# Side-chain choices in a minibinder against a Nitrososphaerota protein

The surface covered by this binder had two neighboring parts: a helical patch rich in aromatic and lysine side chains, and a stretch of strands and loops where nonpolar side chains lay among polar groups and exposed backbone. It belonged to a pyridoxamine 5'-phosphate oxidase family protein from Nitrososphaerota.

Target sequence: MTVISDEVAEFVQNERLGYVATVSPDCKPNLSPKGSIIRSGPESLAFADIRSPDTVENLESNDAVEVSVISPIIRRGYLFSGRGHIHKSGALFDDLIKKFRDMGIQSPINTVVVIDVDHISDTKSPLYDLGYTEEQIKDTWKRNYFENS

Starting minibinder, 79 residues: SYFFSDEEADRIVDIWVSRLEKDGNPKAKEIAELMKKKREEEGLDFFRRNVSIIYQLVMQATNAGDEEAFDELLAAFES

Folding the sequences together gives this model.
Amino acid sequence: MTVISDEVAEFVQNERLGYVATVSPDCKPNLSPKGSIIRSGPESLAFADIRSPDTVENLESNDAVEVSVISPIIRRGYLFSGRGHIHKSGALFDDLIKKFRDMGIQSPINTVVVIDVDHISDTKSPLYDLGYTEEQIKDTWKRNYFENS
Amino acid sequence: SYFFSDEEADRIVDIWVSRLEKDGNPKAKEIAELMKKKREEEGLDFFRRNVSIIYQLVMQATNAGDEEAFDELLAAFES
């Protein structure tokens, strides 16, 4: 397992959104957006399952999971790989529900997934290697938010 | 983090609301109403803190017709 630093955890907490990849019993990928990604322990992430029955079903048969958390504005993020465990009750579940409520999530939560993180990859735009600062990259990509469609 | 001023966030919320109102999915209309209400009642601080997640979910939901992305947006805006 891999320690999630305070820096990585702060990034995850500020982004909140992760794309969670799971594998079906017939070895097909599933990718589901989760707006509740948090660090739940020194080496673990958690998310709430609101209405993603395929994600939970896949994890019941195959615990392999990857989570991508990315900031499109500063063009960096992290990929987490590990093993997901389903919780539907108990002290850990109750503690995590409280954390999700403190984040403002009020939807019913019947299932929480805890991910034991085995590996973390840092993902950055190649522009950082060319000497561009985060501020320069941020200024460039903010423009996309004002695009009228 | 605060990448956007209040003025910029206000404009971005207008853009998101307009996009959602044109989508046709009933959840999109509901989310648009929740955004307008949240802005009116609580101001722009929520939006400034959450620009990244809201942008990504709005684009995923409306470009792909992704019902899970609509559901995650609804969850982000409950009172």
């Amino acid at each position: 397992m891999t320690v999630i630093s305070d820096e990585v955890a702060e990034f995850v907490q500020n982004e909140r959104l992760g794309y969670v990849a799971t594998v079906s019993p017939d070895c097909k990928p599933n990718l589901s957006p989760k707006g509740s990604i948090i660090r739940s322990g020194p080496e673990s992430l958690a998310f709430a399952d609101i209405r993603s029955p395929d994600t939970v079903e896949n994890l019941e048969s195959n615990d392999a999971v990857e989570v991508s958390v990315i900031s499109p504005i500063i063009r960096r993020g992290y990929l987490f790989s590990g093993r997901g465990h389903i919780h539907k009750s108990g002290a850990l579940f109750d503690d995590l529900i409280k954390k999700f409520r403190d984040m403002g999530i009020q939807s019913p939560i019947n299932t929480v997934v805890v991910i034991d993180v085995d590996h973390i990859s840092d993902t950055k735009s190649p522009l950082y290697d060319l000497g561009y600062t985060e501020e320069q990259i941020k200024d460039t990509w903010k423009r996309n938010y004002f695009e009228n469609s | 983090s605060y990448f956007f001023s209040d003025e910029e966030a206000d404009r971005i919320v207008d853009i998101w609301v307009s996009r959602l109102e044109k989508d046709g999915n009933p959840k999109a209309k509901e989310i648009a109403e929740l955004m307008k209400k949240k802005r009116e009642e609580e101001g722009l601080d929520f939006f400034r803190r959450n620009v990244s997640i809201i942008y990504q979910l709005v684009m995923q939901a409306t470009n792909a017709g992704d019902e899970e992305a609509f559901d995650e947006l609804l969850a982000a805006f409950e009172s």

The binder's opening loop and helix 1 lay against the helical patch, around target K142, Y145 and F146. Helix 3 reached from target Y145 to L17, while helix 4 met target P33 and R51.

Each variant was made from the best design so far, called the template, and compared with it. All structures were computed, and every effect on binding was judged from a model's assessment of the interface rather than measured.

## S52Y

Binder S52, in helix 3, formed a hydrogen bond to target E15 and was replaced with tyrosine. The mutation was predicted to destabilize the complex greatly. The variant could not be placed reliably on the target, but a plausible reading was that the large ring did not fit where a small hydroxyl had served.

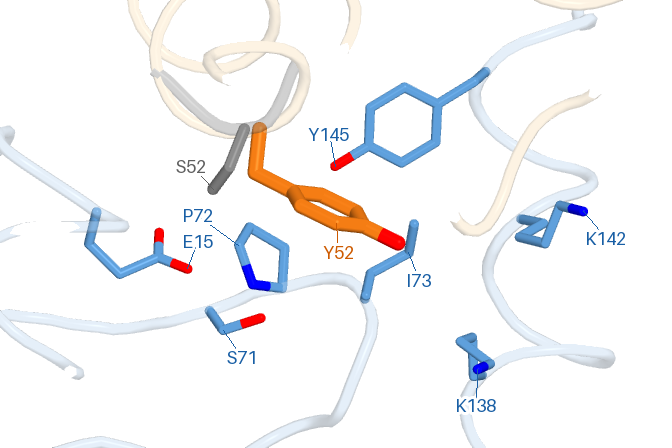
S52Y laid onto the template's pose, with the old side chain gray, the new one orange, and target residues including E15, P72 and Y145 blue. Here and below, any dashes link polar atoms that lie close in one sampled model; only those that persist from model to model count as bonds in the text.

## F3Y

In the binder's opening loop, F3 rested on target I73 and K138, and its backbone hydrogen-bonded to K142. With tyrosine in its place, predicted binding was weaker. No dependable bound structure emerged, so the contacts offered no explanation for the cost of one added hydroxyl.

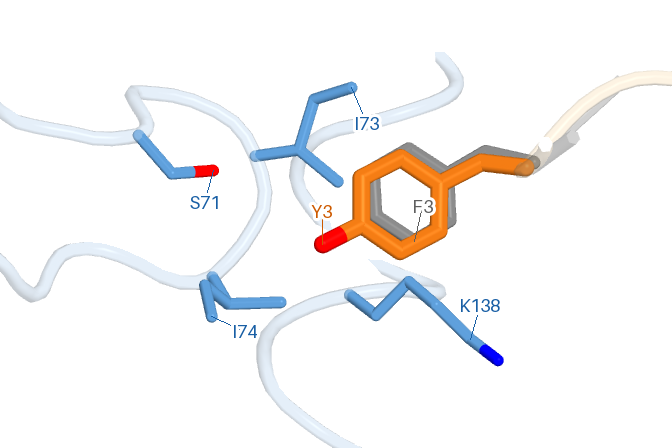
F3Y beside target S71, I73, I74 and K138.

## N50H and E72Q

This variant changed binder N50 in helix 3, which only grazed target R16, and binder E72 in helix 4, which lay against target P33 and K34 and hydrogen-bonded to the G35 backbone. It came out far behind in the prediction, with its placement uncertain. Loss of the carboxylate was a reasonable suspect, although the two mutations were not separated.

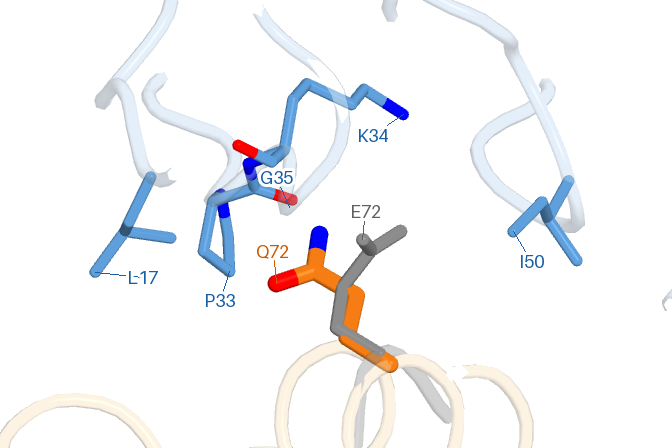
E72Q laid onto the template's pose, near target P33, K34 and G35.

## E72D

Aspartate kept the charge of binder E72 while shortening the side chain that reached target G35. Predicted binding was much weaker, and the model settled on no clear arrangement. Charge alone was evidently insufficient, perhaps because the hydrogen bond required the full length of glutamate.

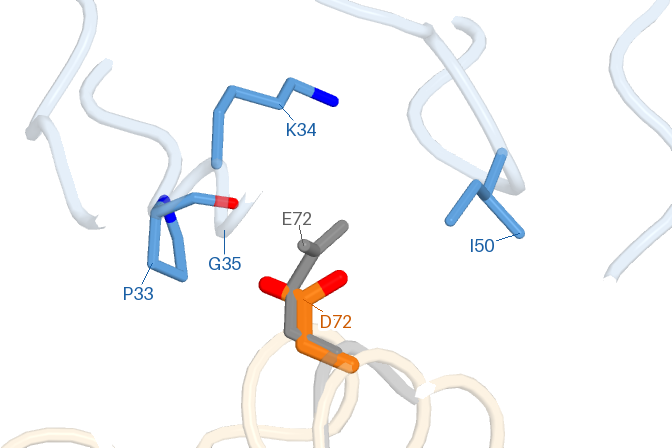
E72D overlaid on the template's pose, with target P33, K34, G35 and I50.

## I53M

Binder I53, in helix 3, packed against target R16, L17 and G35. Changing it to methionine was predicted to stabilize the complex, and this variant became the template. M53 touched the same residues, which suggested a better fit within the same site: methionine lacks isoleucine's branch near the backbone and can bend to follow a surface.

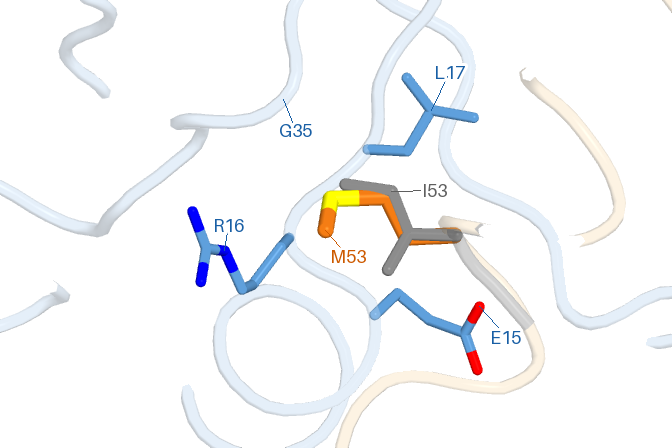
I53M against target E15, R16, L17 and G35.

## A75Y

Tyrosine replaced binder A75, a helix 4 residue in only faint contact with target I50, G104, I105 and S107. Predicted binding was essentially unchanged, and the template was retained. Y75 leaned on target I50 and S107 and hydrogen-bonded to R51, while binder S79 reached target G104. Binder D71 lost its packing against target R51, however, possibly offsetting these gains.

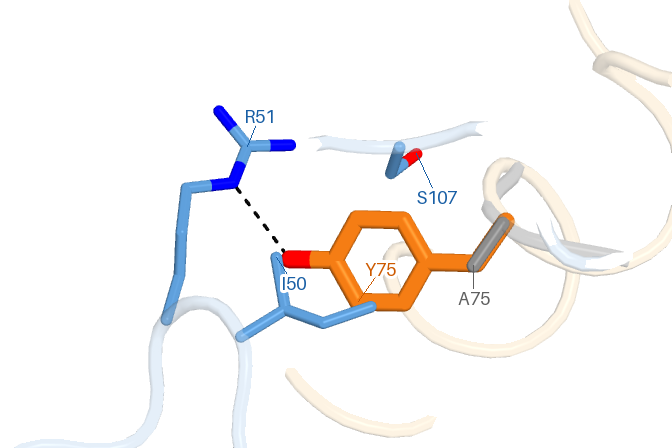
A75Y with target I50, R51 and S107.

## E68L

Binder E68, in helix 4, hydrogen-bonded to target S32 and S52 and touched P33. The leucine variant came out about level in the prediction and was not carried forward. L68 gave up the hydrogen bonds but packed against target S32 and P33, so nonpolar contact may have compensated for the polar interactions.

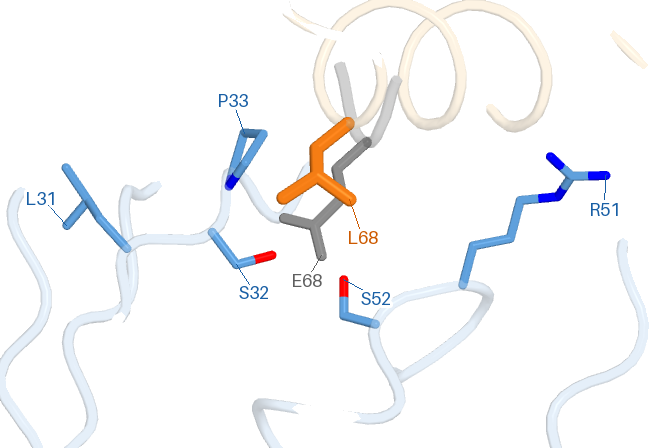
E68L near target S32, P33 and S52.

## M53V and A75K

Valine replaced binder M53, which covered target R16, L17 and G35, while lysine replaced binder A75 near target I50. Together they were predicted to destabilize the complex severely, and no trustworthy pose was obtained. Valine may have been too short, or lysine may have been repelled by nearby target R51; the result could not distinguish these possibilities.

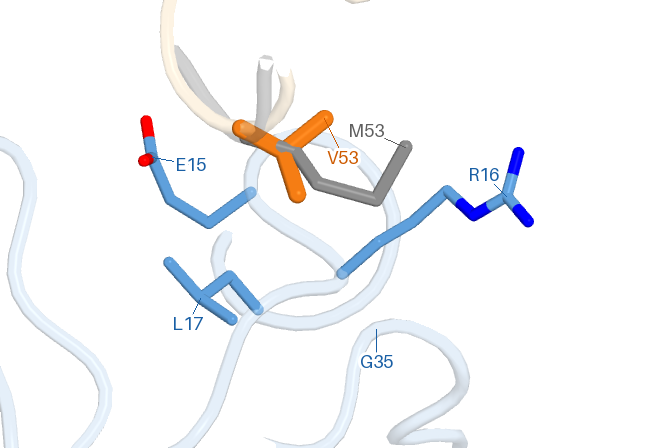
M53V beside target E15, R16, L17 and G35.

## F3M and M53Y

Binder F3, then resting on target I73, I74 and K138, became methionine, and binder M53, on target R16, L17 and G35, became tyrosine. The pair fell far behind the template in the prediction. M3 kept much of the old packing and the backbone hydrogen bond, and Y53 even added a hydrogen bond to target R16. Binder L57 lost contact with target P33, hinting at a shift of helix 3, but this variant alone could not assign the cause.

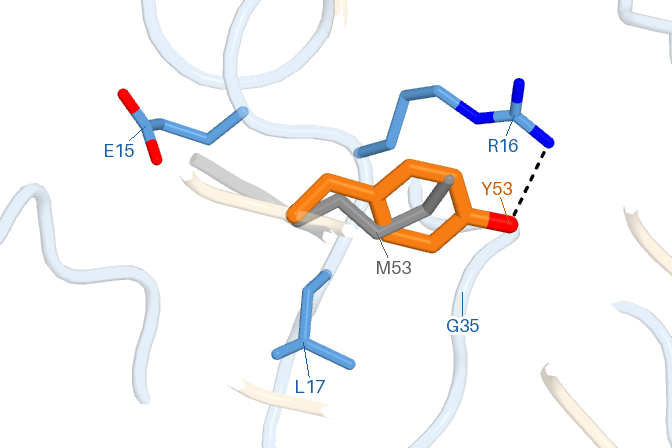
M53Y in the double variant, with target E15, R16, L17 and G35.

## F3Y with M53 in place

Tyrosine was tried again at binder F3, against target I73, I74 and K138, now in the template carrying M53. Predicted binding hardly moved, and phenylalanine stayed. Y3 preserved the packing and the backbone hydrogen bond to target K142. The earlier penalty therefore seemed to depend on the surrounding design or on uncertainty in that prediction.

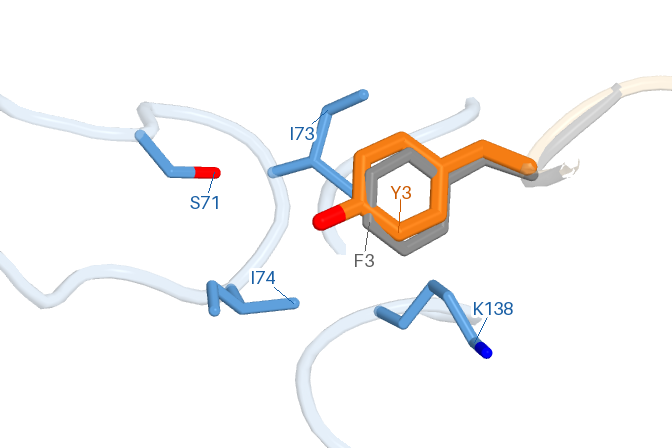
F3Y near target S71, I73, I74 and K138.

## M53Y

Here tyrosine replaced binder M53, over target R16, L17 and G35, with no accompanying mutation. Predicted binding was far weaker, so M53Y was enough to account for the loss in the earlier pair. Y53 still touched the same residues, leaving the reason unclear, though a rigid ring may have fitted less comfortably than a flexible chain.

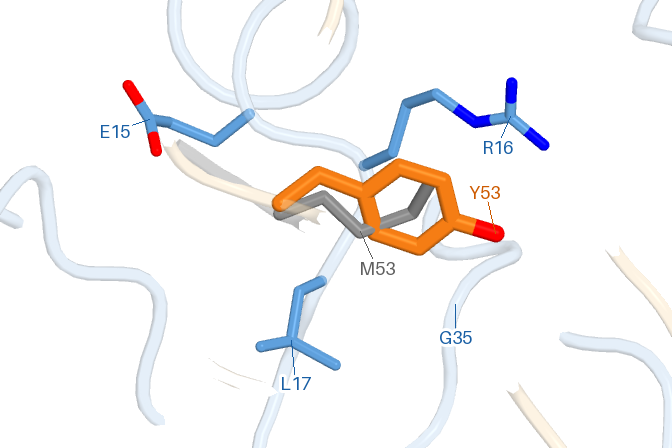
M53Y alone, against target E15, R16, L17 and G35.

## F3W

Tryptophan enlarged the ring of binder F3, next to target I73, I74 and K138. The prediction showed no appreciable change, and the template stood. W3 kept the same partners and backbone hydrogen bond, suggesting that the site had room for a larger ring but little use for it.

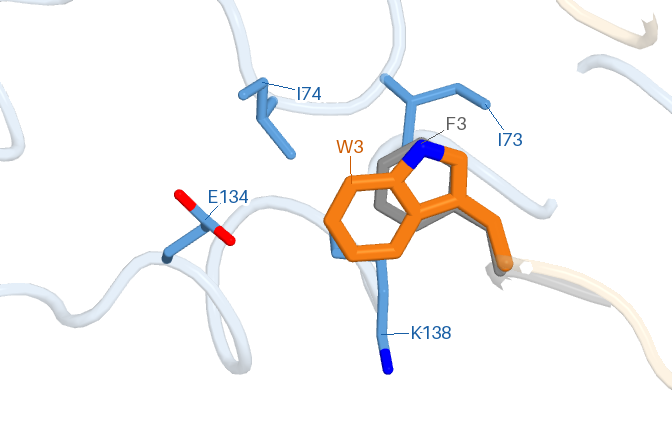
F3W with target I73, I74, E134 and K138.

## Q56H

Binder Q56, in helix 3, lay against target L17 and P72 and hydrogen-bonded to the I70 backbone. Histidine at this position was predicted to destabilize the complex markedly. H56 retained only the P72 contact, probably because its ring could not reproduce the reach and geometry of the glutamine amide. A new hydrogen bond from binder Q60 to target Y19, and packing of binder A75 against target I50, did not make up the difference.

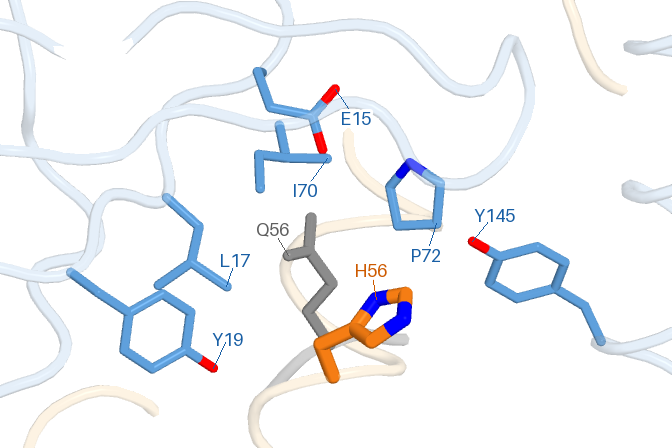
Q56H among target L17, Y19, I70 and P72.

## A75I

Isoleucine replaced binder A75, whose methyl group scarcely reached target I50, G104, I105 and S107. The variant came out ahead in the prediction and became the template, now carrying I53M and A75I. I75 packed against target I50, plausibly filling a nonpolar gap.

Contacts also shifted across the interface. Binder F4, E8 and I15 gained packing against target W141, K142 and Y145, respectively, while binder F3 lost its packing. The benefit may therefore not have been wholly local.

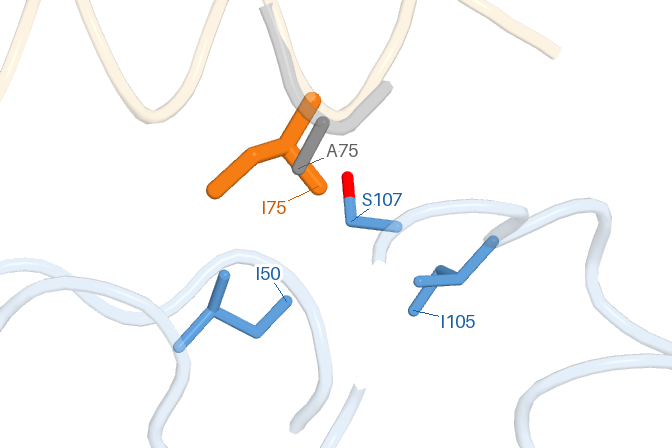
A75I beside target I50, I105 and S107.

## G24D

Binder G24, a loop residue with no persistent target contact, was changed to aspartate. Predicted binding stayed about the same, and the mutation was not kept. D24 also made no lasting contact, the likely reason for its neutrality. Elsewhere, binder F3 regained contacts with target I73, K138 and K142, and binder V51 lost target W141.

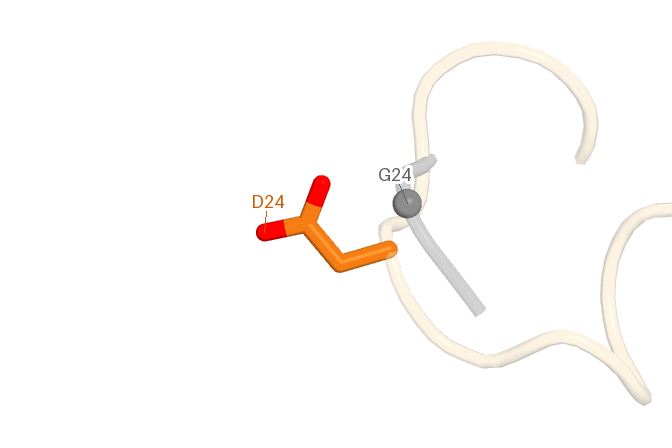
G24D, with no target residue close enough to be drawn.

## E72R

Arginine reversed the charge of binder E72, which lay along target P33 and K34 and bonded to the G35 backbone. The variant finished far behind in the prediction and had no reliable bound position. Arginine cannot replace a carboxylate as a hydrogen-bond acceptor, and it may also have been repelled by target K34. Together with E72D, this suggested that both length and charge mattered.

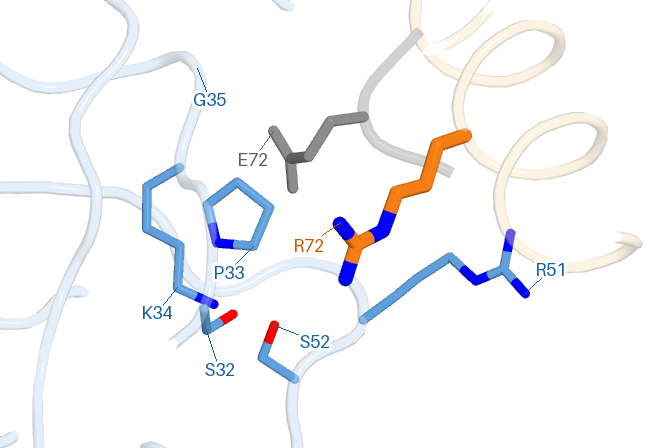
E72R near target P33, K34, G35 and R51.

## F4R and D71Q

Binder F4, in the opening loop, packed against target I73, K138, W141 and K142, while binder D71, in helix 4, formed a salt bridge with target R51. Changing them to arginine and glutamine left predicted binding roughly unchanged, and neither mutation was retained.

R4 formed salt bridges with target E135 and D139 but sat near the like-charged K142, and Q71 only brushed target R51. Binder Y2, I12 and M59 gained contacts with target I73, W141 and Y145, respectively, while binder V51 lost target W141. Gains and losses may have cancelled, so neither mutation could be called neutral on its own.

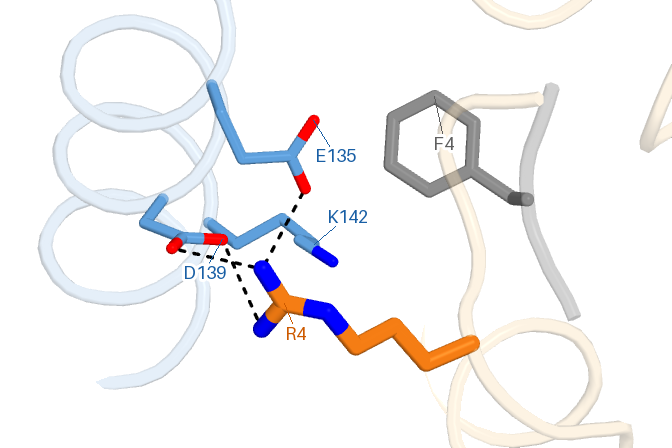
F4R with the old binder laid onto the new pose, beside target E135, D139 and K142.

## I12M and Q60L

Methionine replaced binder I12, which touched target F146 from helix 1, and leucine replaced binder Q60, which just reached target Y19 from helix 3. Predicted binding was stronger, and both mutations entered the template.

M12 spanned target W141 and F146, and L60 packed against target Y19. Binder Q56 also gained a hydrogen bond to target Y19, as did binder E78 to target S107. Better nonpolar coverage of the aromatic rings was a likely cause, although the share of each mutation remained unknown.

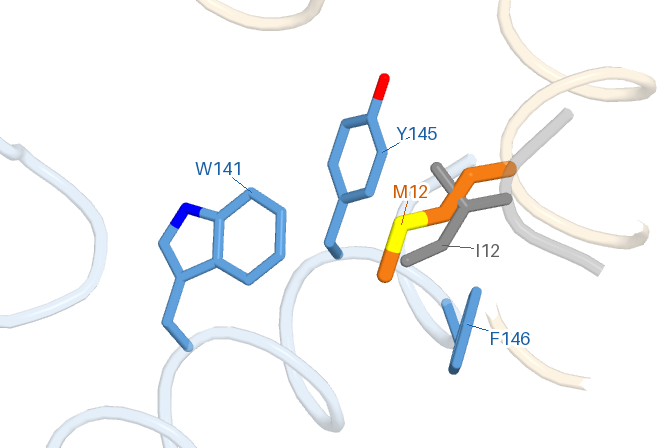
I12M against target W141, Y145 and F146.

## The design with I12M, I53M, Q60L and A75I

The best design overall combined these four mutations and came out far ahead of the start in the prediction. Its interface was modelled with confidence, though whether it actually binds remained unknown.

Final sequence: SYFFSDEEADRMVDIWVSRLEKDGNPKAKEIAELMKKKREEEGLDFFRRNVSMIYQLVMLATNAGDEEAFDELLIAFES

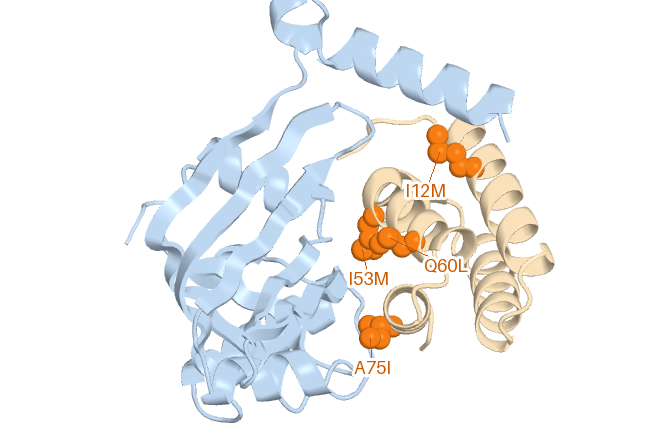
The whole final complex, with the target pale blue, the binder pale orange, and side chains that differ from the start as orange spheres.

## What the predictions favored against this target

The predictions favored keeping three polar binder residues: a small serine at 52 for target E15, glutamine at 56 for the target I70 backbone and Y19, and glutamate at 72 for the target G35 backbone. Every variant that altered one of them had much weaker predicted binding.

Around these, nonpolar side chains without rings fared best. Binder position 53 favored flexible methionine over target R16, L17 and G35, and position 75 favored isoleucine against target I50. Methionine at 12 and leucine at 60 were favored as a pair, each covering aromatic target surface. Binder F4, E8, I15 and Y55 also covered the helical patch in the final model, though their individual contributions were not isolated.

Binder positions 24 and 68 tolerated the replacements tried, as did position 3 for aromatic residues once M53 was present, but none offered a gain. The changes to avoid were tyrosine at 52 or 53, histidine at 56, and a shorter or positively charged side chain at 72. Overall, the predictions favored adding well-fitted nonpolar packing while preserving the hydrogen bonds from binder positions 52, 56 and 72.